# Mutating a nanobody against a Hydra ribonuclease P protein

The target is ribonuclease P protein subunit p14-like, from Hydra vulgaris.

Target sequence: MGKKKNVDNSITLLVHLELEDATQLTQFEYECAILSALESLHGQIGSAINFDIESYDQSFAKLTLNKSDMIKFWSALSLYGYYEGKRCAFRVAYDCQKINH

Starting nanobody, numbered sequentially along the chain: QVQLVESGGGLVQAGGSLRLSCAASGFTFPILQMRWYRQAPGKEREWVAAILWDTGKTYYADSVKGRFTISRDNAKNTVYLQMNSLKPEDTAVYYCNVLSLGEGLDLYHYWGQGTQVTVSA

The two are predicted to dock like this:
């Protein structure tokens, strides 16, 4: 194995939005939920955070964003508790074995 | 190689019960969710039930809530669908679907071949 050192300013996350009921969100609705969470905690600074949804399936998504935004992004999603009047929870994970080099 | 094997379908009278099984094998990455879908002749495939693999949280379509129960056996990578109080409109081919994580956090779907459920009046 070669050296796994790359300078990489991005991070990839698996983000699941767990809803109270069986509502199945489109990718657009899911993205709007993320934007609402970001704006709710951080205002305009949150809504300016760039992220890409690389794949999406029924409220599970592979996302990429700048590492510098990671703490704001994760904290906003973690504190977001309601979607359209129903309880929800964002579950965020990343691959610790995947080396950001 | 990933395989999904459904079983437990058959012919049953209205009011009866059946239990479907879906055994998953060959996965090298985590399973995220297992789902049941069904497709009646001439209709679009519809979602029936789902179970989150890590927490066991379950979800049901309104048409089956209270009659069907999804459950799992994590040691066997197997999901079950207990179908009670069956009605003729439940007649369909039932498909198992798995959402799996892949390399690089990619998302992959897998489908079984389906098992026929026929409910006679």

All structures and binding effects described here come from computation, and none has been measured.

1. Q: The nanobody's Leu32 (CDR1) packs against target Leu14 and Phe60. Its Tyr59 (CDR2) hydrogen-bonds to the backbone of target Leu19 and rests on Asp21 and Ala22, and its Gly104 (CDR3) makes a backbone hydrogen bond to target Lys62. What do Leu32Val, Tyr59Glu and Gly104Pro do together? A: Computed binding goes down sharply, and no reliable pose emerges. Glutamate near target Asp21 may be repelled, and proline restricts the backbone, but the three effects cannot be separated.

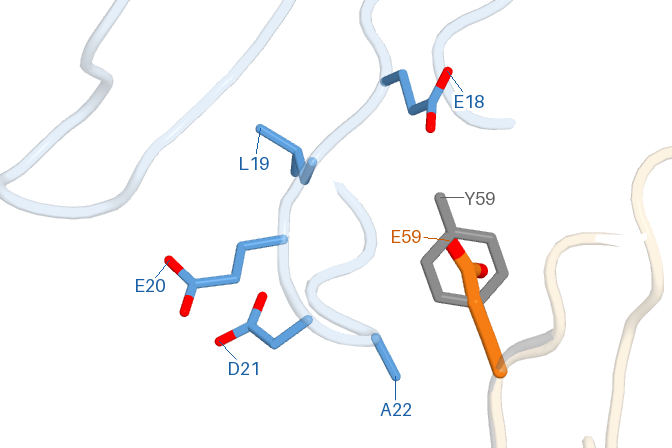
Tyr59Glu overlaid on the earlier pose near target Leu19, Asp21 and Ala22, with the old side chain gray, the new one orange and target residues blue. Each close-up shows one of several predicted models, with close polar atoms joined by dashes; only those that persist from model to model count as bonds in the text.

2. Q: What about Tyr59Ile alone, replacing the tyrosine that reaches target Leu19? A: Again computed binding falls a long way, without a dependable pose. Isoleucine is shorter and has neither ring nor hydroxyl, so it probably cannot supply the same packing or hydrogen bond.

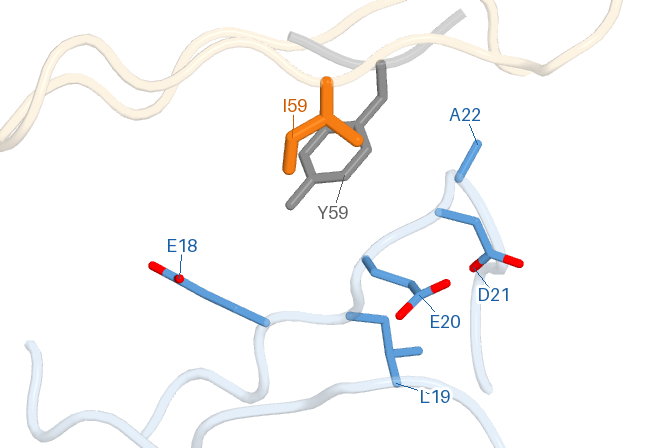
Tyr59Ile beside target Leu19, Asp21 and Ala22.

3. Q: Binder Leu32 lies against target Leu14 and Phe60. How does Leu32Phe fare? A: It sends computed binding far down, and the placement becomes uncertain. Both side chains are hydrophobic, which suggests that the larger, stiffer ring is the wrong shape here.

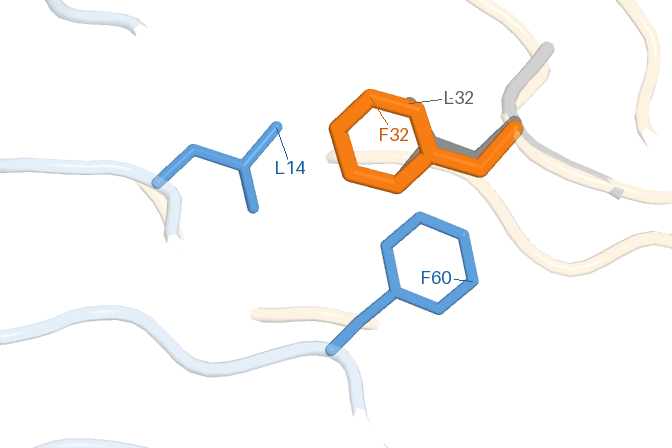
Leu32Phe overlaid on the earlier pose at target Leu14 and Phe60.

4. Q: Binder Arg35 (CDR1) forms a salt bridge with target Asp57 and touches Gln58. In CDR3, Leu99 contacts target Asp57 and Phe60, and Leu107 contacts target Tyr56 and Phe60. What follows from Arg35His, Leu99Glu and Leu107Phe? A: Computed binding drops steeply, with no trustworthy pose. Trading a positive charge for a negative one around target Asp57 is a plausible cause, though the bulkier Phe107 may contribute.

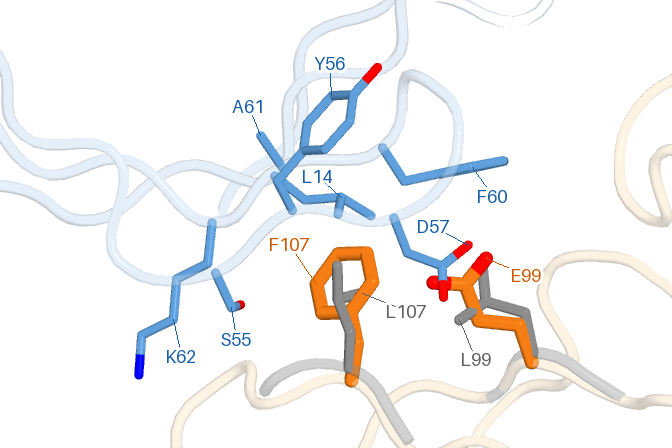
Leu107Phe and Leu99Glu overlaid on the earlier pose near target Tyr56, Asp57 and Phe60.

5. Q: What happens with only Arg35Ser, at the partner of target Asp57 and Gln58? A: This single mutation takes computed binding far down and leaves the pose unresolved. Serine likely lacks the reach, as well as the charge, to engage those residues.

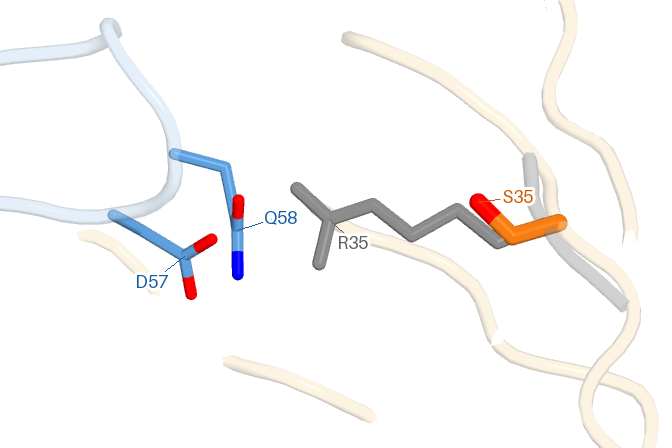
Arg35Ser overlaid on the earlier pose at target Asp57 and Gln58.

6. Q: Binder Leu101 (CDR3) packs against target Leu14. What is the effect of Leu101Ser? A: Computed binding goes up, and this becomes the best design so far. Ser101 only grazes target Leu14, so the contacts do not explain the gain. A small polar residue may simply suit the loop better.

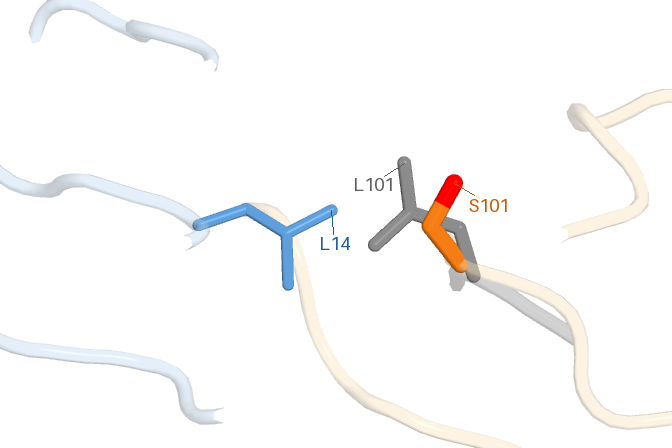
Leu101Ser next to target Leu14.

7. Q: Binder Leu52 (CDR2) touches target His16, Glu18 and Phe60, while Tyr59 bonds to target Leu19 and Leu107 meets target Tyr56 and Phe60. How do Leu52Asp, Tyr59Phe and Leu107Val perform? A: There is a large fall in computed binding, and no pose is credible. Any of the three could be responsible: aspartate brings negative charge toward target Glu18, phenylalanine lacks the hydroxyl, and valine has less reach.

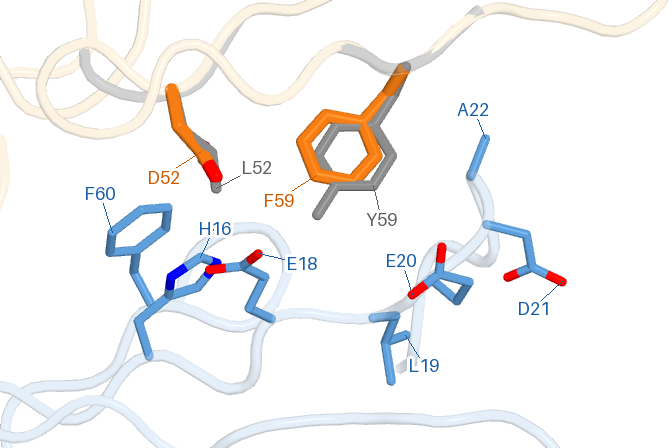
Tyr59Phe and Leu52Asp overlaid on the earlier pose near target His16, Glu18, Leu19 and Phe60.

8. Q: Binder Gly104 bonds to target Lys62 through its backbone. What does Gly104Leu do? A: Computed binding goes down heavily. The nanobody shifts, the hydrogen bond disappears, and Leu104 merely brushes target Thr12 and Lys62. The loop may need glycine's small size or its freedom to adopt unusual backbone angles.

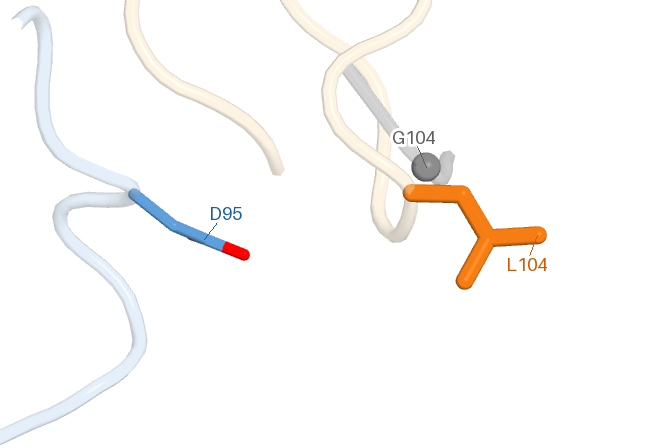
Gly104Leu with target Asp95.

9. Q: Binder Leu32 and Leu107 both contact target Phe60, and Tyr59 bonds to target Leu19. What comes of Leu32Phe, Tyr59Phe and Leu107Glu? A: Down goes computed binding, by a wide margin and with no settled pose. Leu32Phe was very damaging alone, so this says little about the other two, although a charge against the target's aromatic rings is probably unwelcome.

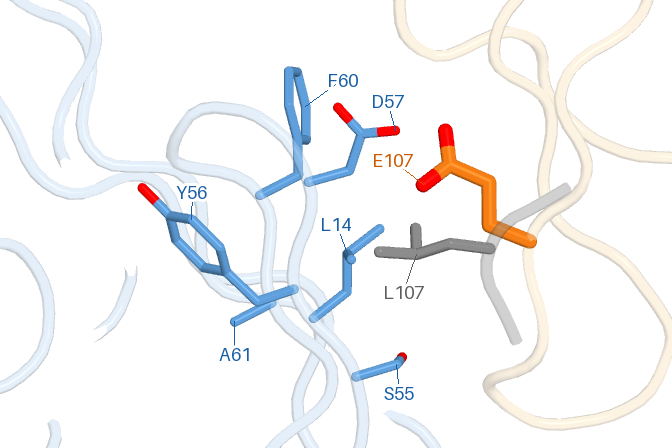
Leu107Glu overlaid on the earlier pose near target Tyr56, Asp57 and Phe60.

10. Q: Binder His109 (CDR3) touches and hydrogen-bonds to target Asp57. How does His109Arg compare? A: Computed binding rises, and Arg109 joins Ser101 in the best design so far. The arginine forms a salt bridge with target Asp57, likely helped by being reliably charged where histidine is mostly neutral. The pose also moves: binder Arg35 gives up its own salt bridge and replaces binder Tyr37 in hydrogen-bonding to target Gln58. Binder Ser101 and the Gly102 backbone gain hydrogen bonds to target Lys62, while binder Leu105 leaves target Leu13.

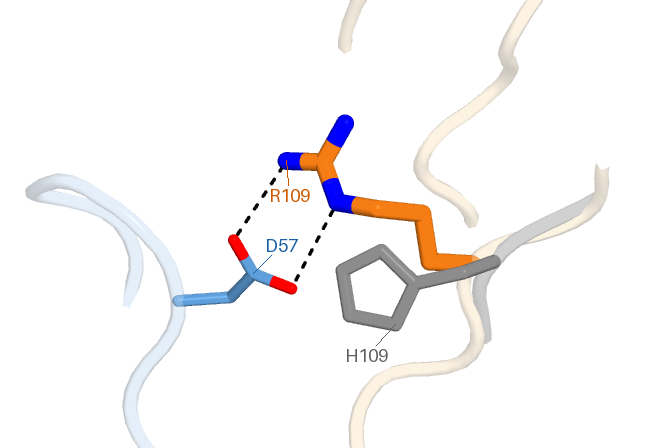
His109Arg at target Asp57.

11. Q: Binder Asp54 (CDR2) has no lasting target contact, and Tyr59 bonds to target Leu19. Binder Leu105 (CDR3) now touches target Glu54 and makes a backbone hydrogen bond to target Ser55. What do Asp54Arg, Tyr59Phe and Leu105Met bring? A: Computed binding ends up far lower, with the pose in doubt. The missing tyrosine hydroxyl is a suspect, but Tyr59Phe is never tested alone.

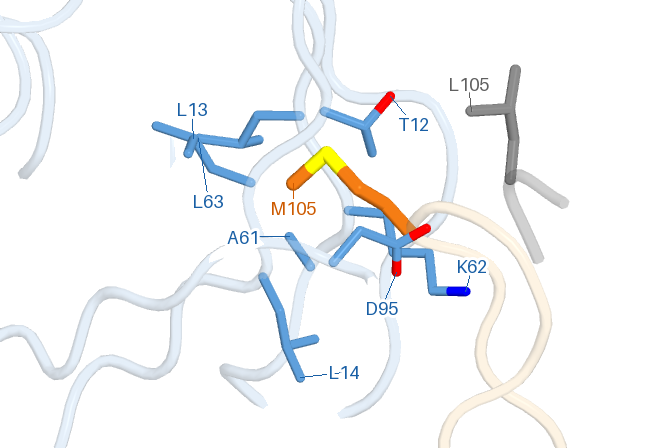
Leu105Met overlaid on the earlier pose near target Thr12, Leu14, Lys62 and Asp95.

12. Q: With Ser101 and Arg109 in place, binder Leu32 still contacts target Leu14 and Phe60. What does Leu32Phe do in this setting? A: Computed binding plunges once more, and no convincing pose forms. The same result in two backgrounds supports the idea that the ring fits poorly.

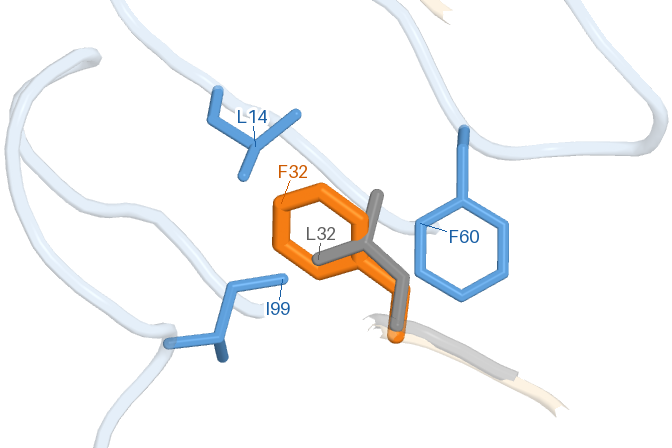
Leu32Phe overlaid on the earlier pose near target Leu14, Phe60 and Ile99.

13. Q: Binder Arg35 hydrogen-bonds to target Gln58, the backbone of Asp106 (CDR3) bonds to target Lys62, and Arg109 pairs with target Asp57. What results from Arg35Glu, Asp106Asn and Arg109Gly? A: The loss in computed binding is large, and the nanobody cannot be placed reliably. Removing both arginines near target Asp57 while adding an acid is a likely cause. The share due to Asp106Asn is unknown.

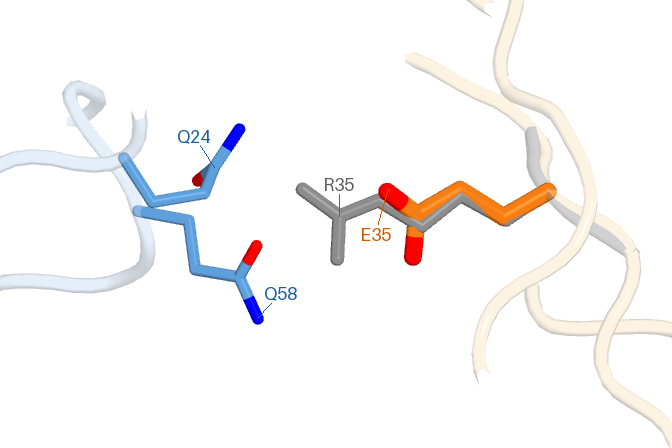
Arg35Glu overlaid on the earlier pose near target Gln24 and Gln58.

14. Q: Binder Pro30 (CDR1) makes only glancing contact with target Gln97. What does Pro30Gln change? A: Computed binding stays about level, and the mutation is not kept. Gln30 skims target Leu14, Gln97 and Ile99, apparently too lightly to matter.

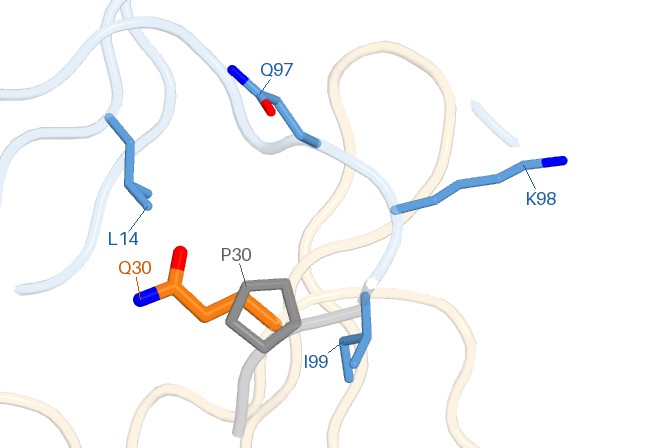
Pro30Gln near target Leu14, Gln97 and Ile99.

15. Q: Binder Pro30 grazes target Gln97, Gln33 (CDR1) packs against target Phe60, and Tyr108 (CDR3) has no consistent partner. How do Pro30Gln, Gln33Met and Tyr108Glu fare together? A: Computed binding goes up, and all three enter the best design so far. Met33 contacts target Gln58 as well as Phe60, whereas Gln30 and Glu108 make no steady contact. In the shifted pose, binder Arg35 regains its salt bridge with target Asp57, and binder Leu105 moves from target Glu54 to Leu13 and Leu14. The bonds from binder Ser101 and Gly102 to target Lys62 are lost. Methionine's packing may help, but this trial alone cannot assign credit.

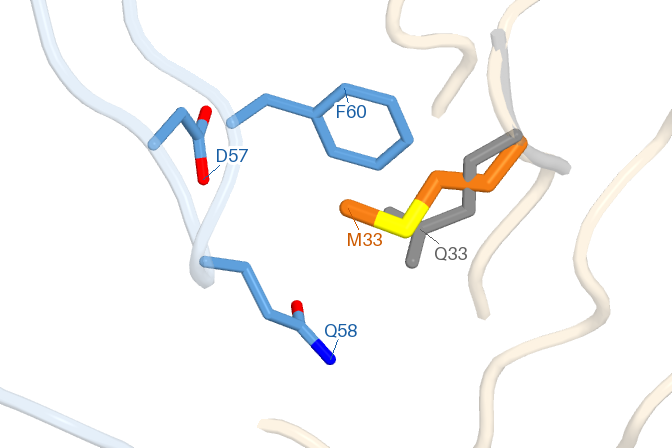
Gln33Met beside target Asp57, Gln58 and Phe60.

16. Q: Binder Arg109 forms a salt bridge with target Asp57 and a hydrogen bond to the backbone of target Tyr56. What is the effect of Arg109Asp? A: Computed binding goes down a great deal. Asp109 sits close to target Asp57, so repulsion probably replaces attraction. Elsewhere, binder Lys57 loses its hold on target Glu20, while binder Leu107 picks up target Leu14.

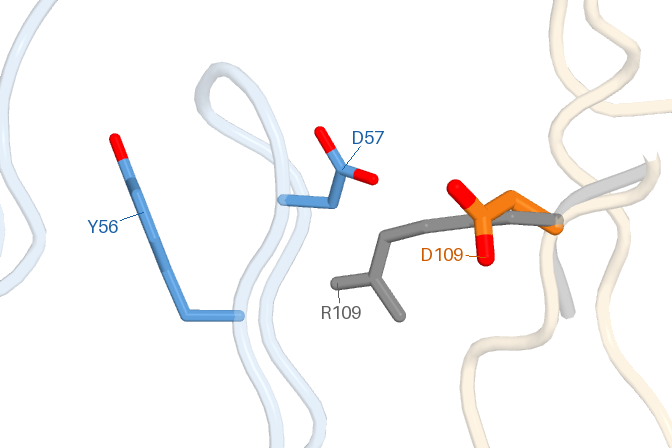
Arg109Asp near target Tyr56 and Asp57.

17. Q: Binder Met33 rests on target Gln58 and Phe60. What happens when Met33Gln restores the original residue? A: Computed binding declines, so methionine stays. Gln33 touches only target Phe60, and binder Arg109 loses its bond to target Tyr56, although binder Arg35 gains packing against target Gln58. This isolates a contribution from Met33, plausibly because a flexible nonpolar chain suits the aromatic ring better than an amide does.

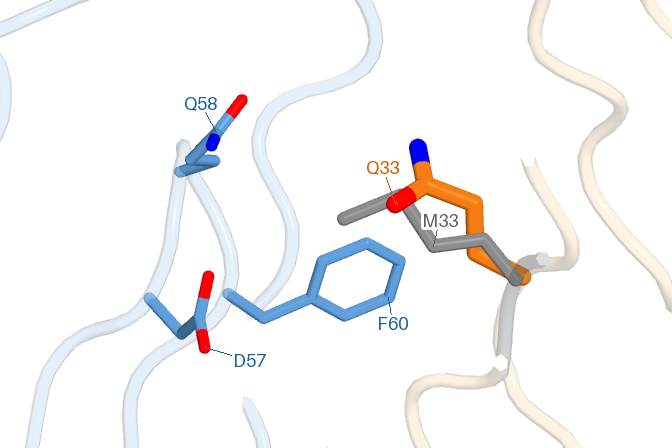
Met33Gln beside target Asp57, Gln58 and Phe60.

The best design overall comes from trial 15 and carries Pro30Gln, Gln33Met, Leu101Ser, Tyr108Glu and His109Arg. Its computed binding is far above that of the starting nanobody, and its interface is predicted with confidence.

Final sequence: QVQLVESGGGLVQAGGSLRLSCAASGFTFQILMMRWYRQAPGKEREWVAAILWDTGKTYYADSVKGRFTISRDNAKNTVYLQMNSLKPEDTAVYYCNVLSSGEGLDLERYWGQGTQVTVSA

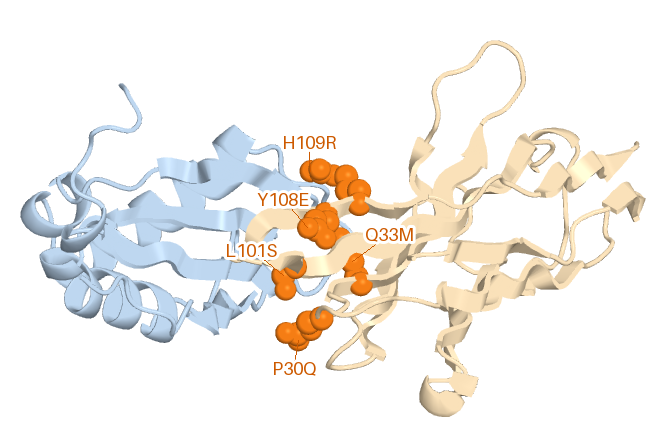
The whole final complex, with the target pale blue, the binder pale orange and side chains that differ from the start as orange spheres.

For this target, the predictions favor nonpolar side chains around its Phe60, supplied by binder Leu32, Met33, Leu52, Leu99 and Leu107, with binder Leu105 covering target Thr12 to Leu14. The evidence is clearest for leucine over phenylalanine at binder position 32 and methionine over glutamine at 33. The other leucines are changed only in combinations.

They also favor long, positive side chains at target Asp57, here binder Arg35 and Arg109. Binder Tyr59 is best kept for its ring and its hydrogen bond to target Leu19. Near target Lys62, the preferred design has glycine at binder position 104 and a salt bridge from binder Asp106. Serine beats leucine at binder position 101, while position 30 accepts proline or glutamine.

The changes they argue against are an acid facing target Asp57, a short side chain at binder position 35, loss of the tyrosine at 59, and added bulk at 32 or 104.